Biochemist: What surface does this antibody Fv cover? Its target is the EIIB type-1 domain of the PTS system N-acetylmuramic acid-specific EIIBC component from Photorhabdus laumondii subsp. laumondii.

Target: MAKINQSVIAQILKAIGNANNVAQCGNCMTRLRLTLRDSTQVDKVALKQIPNVLGIIESDDQFQIVLGPGKAQAAAEIMNELLNSSTPT

Starting design: VH: EVQLVQSGAEVKKPGESLKISCKGSGYTFTDYFAGWVRQMPGKGLEWMGIIFLELSVTRYSPSFQGQVTISADKSITTAYLQWSSLKASDTAMYYCARYGNTDEDKPGTLWGQGTLVTVSS VL: DIVMTQTPLSSPVTLGQPASISCRSSQSLDDGGGYSDLSWLQQRPGQPPRLLIYEASNRASGVPDRFSGSGAGTDFTLKISRVEAEDVGVYYCMQEDVLPYTFGGGTKVEIK

Here is the predicted structure of the unmutated complex.
């Protein structure tokens, strides 16, 4: 299984509809937490093919990705770096 | 108060099935991972696999894939390790460990007391 | 799988003297955030493993400051500055960077 790194997080970002579809990205202890603008843009097949993605949890207004023990915070930091690079203000 | 309690020692014969348990208590069962580790007599530690308890999603070490089943019952905050047909080479101490939801959410942050499994004719 | 090579296999030490344990990984354990995903565990005789060090150099809660970890990339060291009787046991390094997680072979620390 590959390391969680910028390449893996970029694959996740593409699968969830790219930077324009992501309103917020954070984490809890075990899950990457995403607020998406349009949940219909998620390619769940592509997302589940990423080996680091252990599971997906959908709730009222959040899309959550399980990446493995201790990975959620680092994943959120990398995602936010990619989001800031993709949509500079 | 926060602890992992494993089921008691087992003495079994080759060919018998077995399911051992690891129950978490003293904390809210939430988004934890549980892992299983084998230690054969006089030997080192071997990582067997991990389960995310909320979704019952498992990942196995290649050495244990197809040899054991890891499962969970989240309603009672319990993870399981299971054999369909024990071998003498399964004789070992089996530990469970909890991951996540602490300041130190690294593998092996919280360990069970161990379950000794003895398989002999 | 990442292979973890631990040396020495046995470390007999005089009480009050230092001990040093080496762990080498077959690939880098750096996590992209400047930390290494390596833990050190202690297993006292007849007890389950106990976390000593996480992220190569951080002491877990309740671990005495005579234990220290260092290293990055592929080479890591656990040091005990002054070995005490209760430090007898087996010490393991463990990588938690990628699944499957893997352990070093262990180092037995004993009083000579």
């Amino acid at each position: 299984m590959a390391k969680i790194n910028q390449s893996v997080i970029a694959q996740i970002l593409k699968a969830i509809g790219n930077a324009n579809n992501v309103a917020q990205c954070g984490n809890c202890m075990t899950r990457l937490r995403l607020t998406l603008r349009d949940s219909t843009q998620v390619d769940k097949v592509a997302l589940k093919q990423i080996p680091n993605v252990l599971g997906i949890i959908e709730s009222d207004d959040q899309f959550q990705i399980v990446l493995g023990p201790g990975k959620a915070q680092a994943a959120a930091e990398i995602m936010n770096e990619l989001l800031n690079s993709s949509t500079p203000t | 108060e926060v602890q992992l309690v494993q089921s008691g020692a087992e003495v079994k014969k080759p060919g018998e099935s077995l399911k051992i348990s690891c129950k978490g208590s003293g904390y809210t069962f939430t988004d934890y991972f549980a892992g299983w580790v084998r230690q054969m007599p006089g030997k080192g530690l071997e990582w067997m696999g991990i389960i995310f308890l909320e979704l019952s999603v498992t990942r196995y070490s290649p050495s244990f894939q197809g040899q054991v089943t890891i499962s969970a019952d989240k309603s009672i905050t319990t993870a399981y390790l299971q054999w369909s047909s024990l071998k003498a080479s399964d004789t070992a101490m089996y530990y469970c460990a909890r991951y996540g939801n602490t300041d130190e959410d690294k593998p092996g942050t919280l360990w069970g007391q161990g379950t000794l499994v003895t398989v002999s004719s | 799988d990442i292979v973890m090579t631990q040396t020495p296999l046995s470390s007999p030490v005089t009480l009050g003297q230092p001990a040093s344990i080496s762990c080498r990984s077959s690939q880098s354990l750096d996590d992209g955030g400047g930390y290494s995903d390596l833990s050190w565990l202690q297993q006292r005789p007849g007890q389950p493993p106990r976390l000593l060090i996480y992220e190569a150099s951080n002491r877990a809660s309740g671990v005495p400051d005579r234990f220290s970890g260092s290293g990055a990339g592929t080479d890591f060291t656990l040091k005990i500055s002054r070995v005490e009787a209760e430090d007898v046991g087996v010490y393991y390094c463990m990588q938690e960077d990628v699944l499957p997680y893997t352990f070093g072979g262990g180092t037995k620390v004993e009083i000579k």

Structural biologist: The heavy chain covers strand residues, including L54, I57 and V66, and loops around T30 and P69. The light chain meets the N-terminus and helical K71. Numbering is sequential along each chain, and residues without a chain label are the target's. All structures and outcomes here are computed, so they are plausible but unmeasured.

Biochemist: What happens with heavy-chain R59→T/light-chain L29→W?

Structural biologist: The arginine rests against L54, and the leucine grazes K3. Predicted affinity falls, so the start remains the working design. Tryptophan packs against K3, but threonine hardly reaches L54, and heavy-chain D31 loses its salt bridge to R31. Those losses may outweigh the gain.

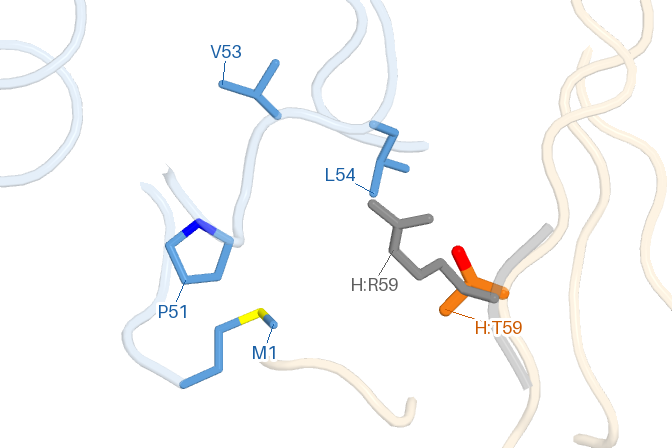
Heavy-chain R59→T, old side chain gray and new orange, with target M1, P51, V53 and L54 in blue. The close-ups each come from a single predicted structure, whose polar contacts are dashed; some don't hold up in repeat predictions, and the text doesn't count them.

Biochemist: And light-chain D30→V/E96→L?

Structural biologist: These make backbone hydrogen bonds to K3 and K71, respectively. The modelled interaction gets stronger, and both replacements are kept. The bonds persist, needing no acidic side chain, but the contacts don't explain the improvement.

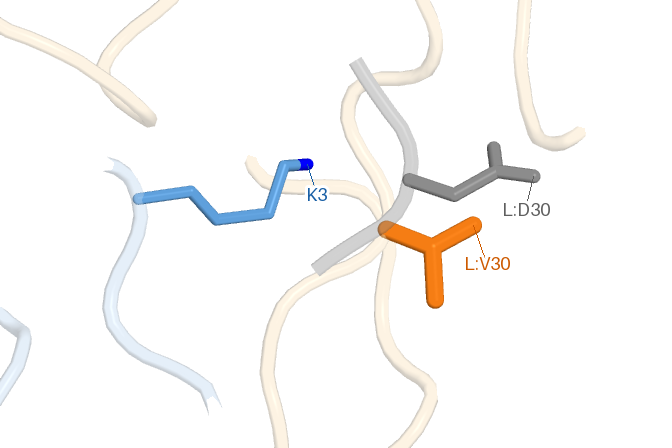
Light-chain D30→V with target K3.

Biochemist: What about heavy-chain N101→G/light-chain G33→A?

Structural biologist: The asparagine has no stable contact, while the glycine skims A74 and E77. Predicted affinity rises slightly, making this the working design. Alanine fits against A74 and I78, nearby light-chain Y35 hydrogen-bonds to E77, and the new glycine brushes M29. A methyl group plausibly suits that nonpolar patch of helix.

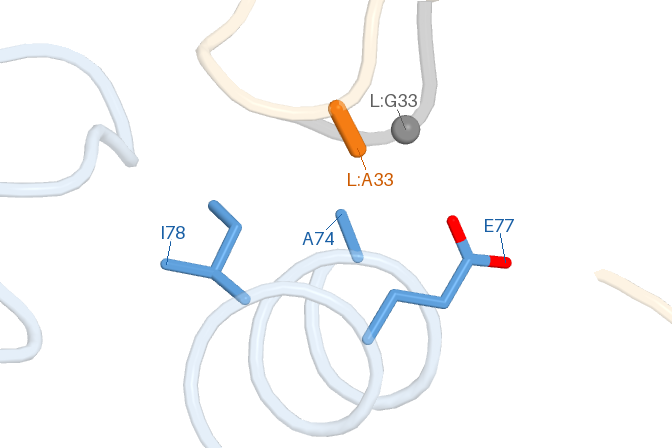
Light-chain G33→A with target A74, E77 and I78.

Biochemist: How does heavy-chain F52→Y/T102→D fare?

Structural biologist: The phenylalanine lies against T30, R31 and V66; the threonine has no regular partner. Predicted affinity is about unchanged, so neither replacement is adopted. Tyrosine adds hydrogen bonds to T30 and R31, while aspartate stays unengaged. The new bonds may only repay the cost of taking polar groups out of water.

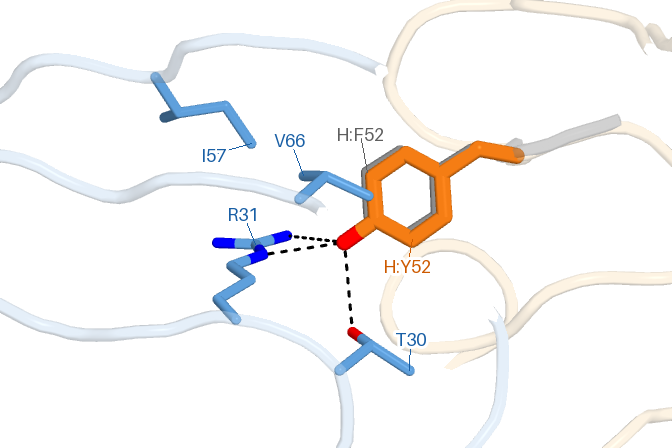
Heavy-chain F52→Y with target T30, R31, I57 and V66.

Biochemist: What follows from heavy-chain L55→G/light-chain D97→S?

Structural biologist: The leucine covers G55 and I57, and the aspartate forms salt bridges with K3 and K71. The modelled interaction gets much weaker, and the candidate is dropped. Glycine gives up the strand packing, while serine retains only a backbone hydrogen bond to K71. Either loss could be responsible.

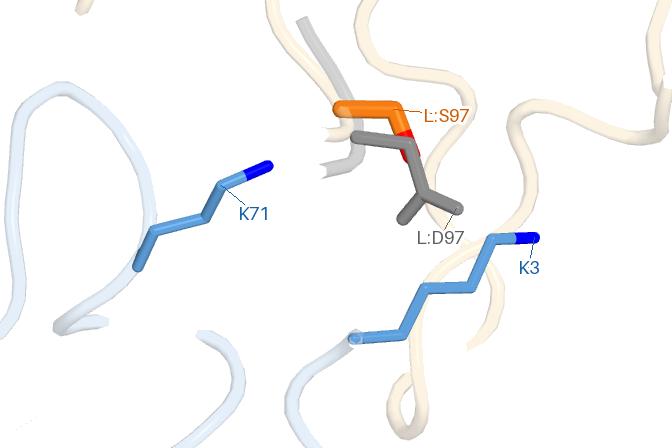
Light-chain D97→S with target K3 and K71.

Biochemist: And heavy-chain L55→V/D105→F?

Structural biologist: The leucine again starts against G55 and I57; this aspartate just brushes M29. Predicted affinity falls sharply, so the working design stands. Phenylalanine packs against C28 and M29, but valine holds only I57. It may be too short to cover the strand, despite being nonpolar.

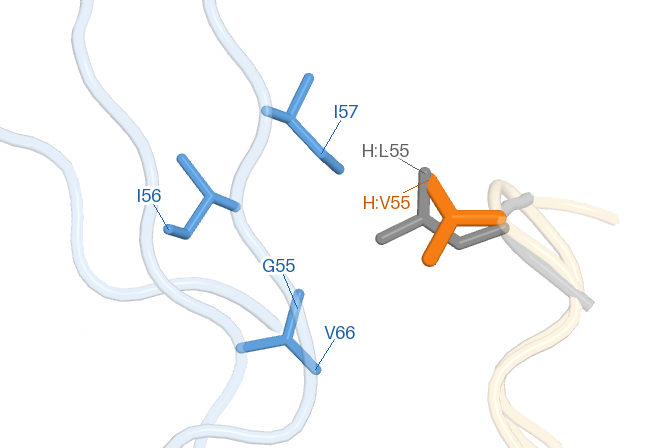
Heavy-chain L55→V with target G55, I56, I57 and V66.

Biochemist: What about heavy-chain L55→T/light-chain G32→F?

Structural biologist: The leucine has those same strand contacts, and the glycine hydrogen-bonds to I4, backbone to backbone. This candidate is discarded with a far weaker modelled interaction. Phenylalanine trades that bond for packing against I4, N5 and I78, while threonine merely grazes L54. Every candidate lacking this leucine suffers badly, suggesting it matters, although each carries another replacement.

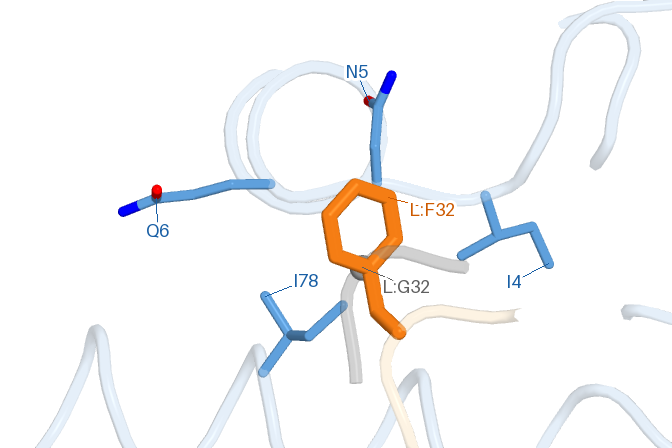
Light-chain G32→F with target I4, N5, Q6 and I78.

Biochemist: How does heavy-chain F52→Y/light-chain S36→T do?

Structural biologist: The phenylalanine contacts T30, R31 and V66, while the serine has no lasting contact. Predicted affinity rises, and both go forward. Tyrosine again hydrogen-bonds to T30 and R31. Threonine stays off the target, but in its loop light-chain D31 gains a salt bridge to K71 and light-chain Y35 meets Q73. Since tyrosine's earlier pairing is neutral, the accompanying replacement seems to matter, perhaps here by adjusting that loop.

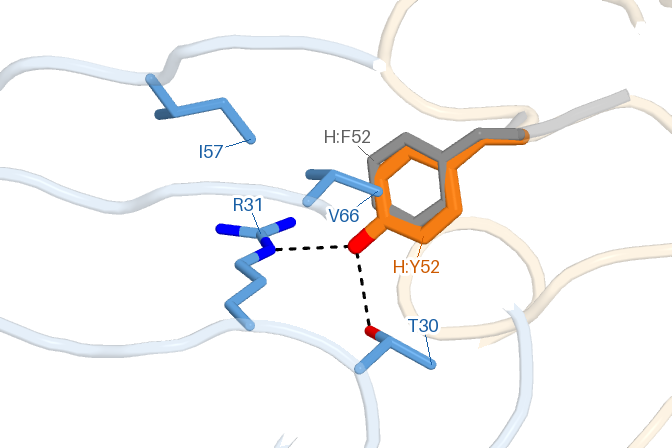
Heavy-chain F52→Y with target T30, R31, I57 and V66.

Biochemist: And heavy-chain T102→D/D103→E?

Structural biologist: Neither original residue consistently touches the target. The modelled interaction holds about level, so the working design stays. The new aspartate reaches M29 and glutamate remains free. Salt bridges from heavy-chain D31 to R31 and light-chain D31 to K71 disappear, possibly cancelling any gain.

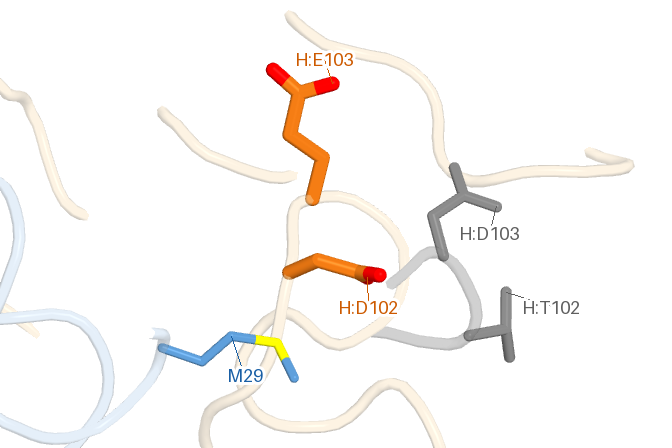
Heavy-chain T102→D/D103→E with target M29, the old binder overlaid on the new pose.

Biochemist: What comes of light-chain Y35→R/V98→D?

Structural biologist: The tyrosine lies along Q73, A74 and E77, hydrogen-bonding to both polar residues; the valine leans on K3. Predicted affinity falls, and neither is kept. Arginine forms a salt bridge with E77, but aspartate leaves K3 and scarcely meets M1 and A2. The new charge pair may not repay the lost packing and hydrogen bonds.

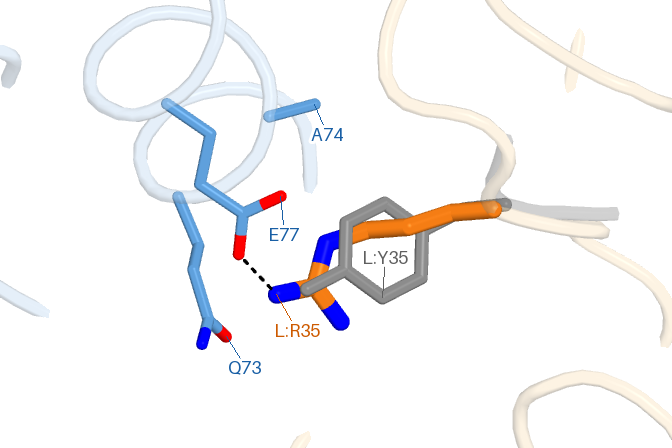
Light-chain Y35→R with target Q73, A74 and E77.

Biochemist: What about heavy-chain D31→T/light-chain Y35→T?

Structural biologist: The aspartate makes a backbone hydrogen bond to T30 and a salt bridge to R31; the tyrosine spans Q73, A74 and E77. There is little change in predicted affinity, and the candidate is set aside. The heavy-chain threonine only skims T30 and R31, and the light-chain one leaves the helix. New contacts elsewhere, including heavy-chain R59 bonding to the V53 backbone, may compensate.

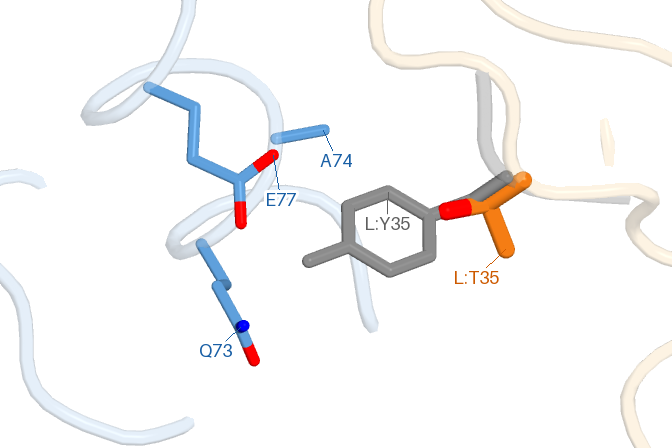
Light-chain Y35→T with target Q73, A74 and E77.

Biochemist: And heavy-chain V57→A/D103→E?

Structural biologist: The valine sits against L54, and the aspartate has no settled contact. The modelled interaction gets slightly stronger, so both join the working design. Alanine still reaches L54, and glutamate stays free. Heavy-chain K106 now meets G70 and light-chain Y101 hydrogen-bonds to the P69 backbone, so the benefit may be indirect.

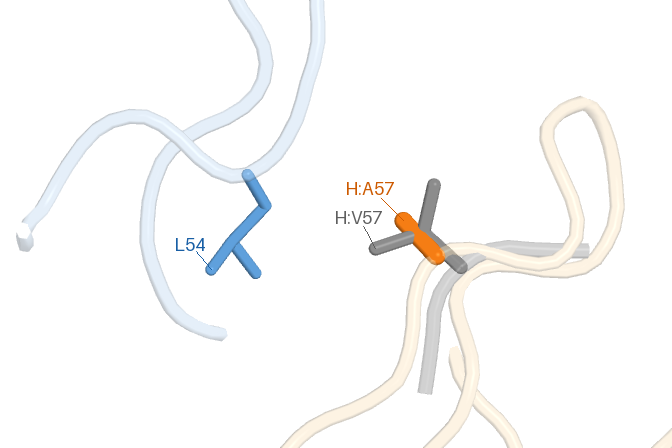
Heavy-chain V57→A with target L54.

Biochemist: How does heavy-chain T102→V/light-chain A33→Y fare?

Structural biologist: The threonine grazes M29 and Q73, while the alanine nestles against A74 and I78. A large fall in predicted affinity rules this candidate out. Valine makes no stable contact; tyrosine keeps A74 and hydrogen-bonds to E77 but loses I78. The ring may be too bulky where a methyl fits.

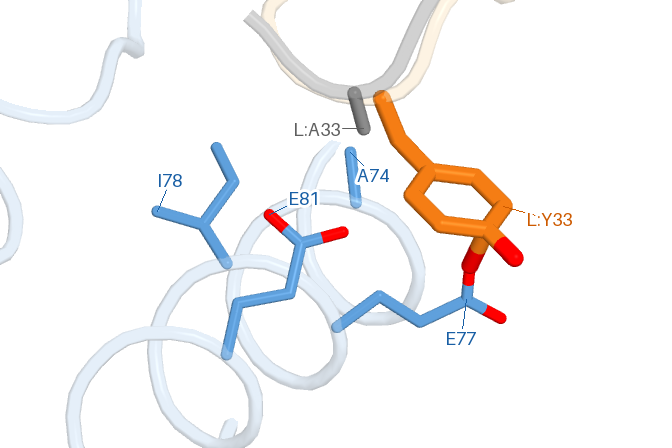
Light-chain A33→Y with target A74, E77, I78 and E81.

Biochemist: What happens with heavy-chain R59→I/G100→Y?

Structural biologist: The arginine rests on L54 and hydrogen-bonds to the P51 and V53 backbone. The glycine lightly touches M29, T30, P69 and G70. The modelled interaction gets weaker, leaving the working design unchanged. Tyrosine packs against M29, P69 and G70, and isoleucine keeps L54 but cannot make those bonds. Both candidates that remove this arginine lose ground, so its reach and polar tip probably help.

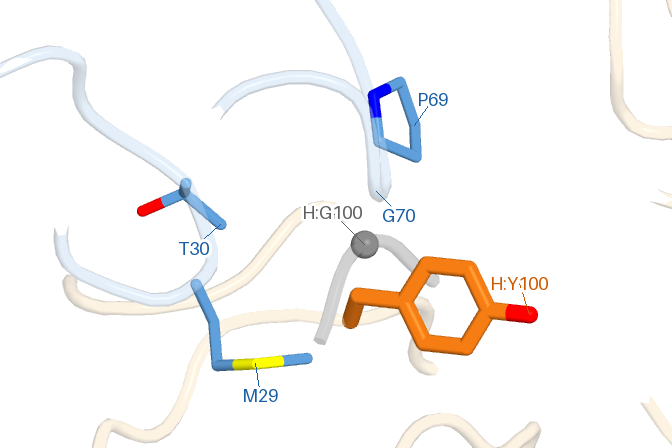
Heavy-chain G100→Y with target M29, T30, P69 and G70.

Biochemist: And heavy-chain P107→G/light-chain L99→M?

Structural biologist: The proline has no persistent contact; the leucine packs against M1 and shares a backbone hydrogen bond with it. Predicted affinity rises a little, and both are kept. Methionine retains the packing without the bond, glycine stays unengaged, and heavy-chain R59 now meets M1. Closer packing around M1 might contribute, but the contacts don't settle it.

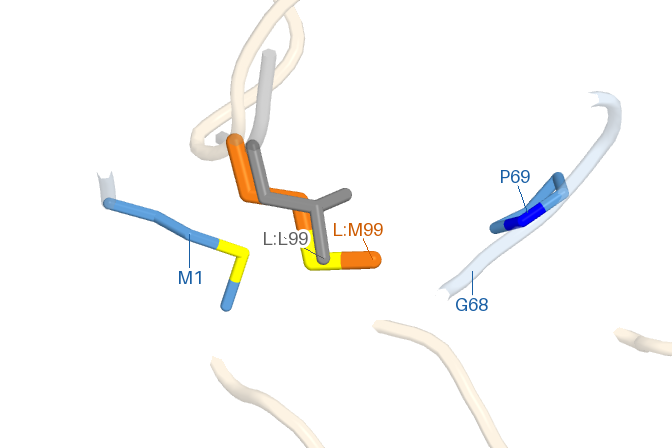
Light-chain L99→M with target M1, G68 and P69.

Biochemist: Which design comes out best overall?

Structural biologist: That one, carrying heavy-chain F52→Y/V57→A/N101→G/D103→E/P107→G and light-chain D30→V/G33→A/S36→T/E96→L/L99→M. Its modelled interaction is far stronger than the starting design's, and its interface is confidently predicted.

Final design: VH: EVQLVQSGAEVKKPGESLKISCKGSGYTFTDYFAGWVRQMPGKGLEWMGIIYLELSATRYSPSFQGQVTISADKSITTAYLQWSSLKASDTAMYYCARYGGTEEDKGGTLWGQGTLVTVSS VL: DIVMTQTPLSSPVTLGQPASISCRSSQSLVDGAGYTDLSWLQQRPGQPPRLLIYEASNRASGVPDRFSGSGAGTDFTLKISRVEAEDVGVYYCMQLDVMPYTFGGGTKVEIK

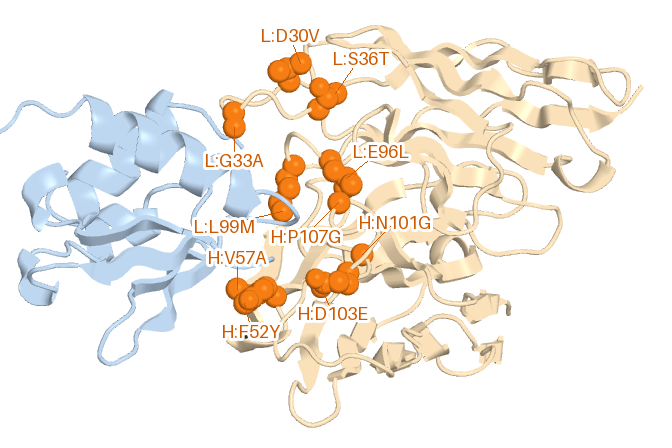
The final complex, target pale blue and binder pale orange, with side chains that differ from the start as orange spheres.

Biochemist: So what does this target want from a binder?

Structural biologist: The predictions favor nonpolar cover for the strands and adjoining loops: heavy-chain L55 over G55 and I57, and aromatic heavy-chain F33 against T30, V66, G68 and P69. Heavy-chain Y52 and R59 combine packing with hydrogen bonds, while small heavy-chain A57 suffices beside L54.

They also favor acidic light-chain D31, D37 and D97 around K3 and K71, backbone hydrogen bonds to the N-terminal stretch, nonpolar light-chain V98 and M99 against M1, and compact light-chain A33 against the helix. Light-chain Y35 and heavy-chain D31 make polar contacts but appear replaceable.

Because replacements come in pairs, individual preferences remain inferences. Still, the predictions argue against shortening heavy-chain L55 or R59, removing the charge of light-chain D97, or putting large rings at light-chain positions 32 and 33. New aromatic packing does not rescue the candidates that give up those established contacts.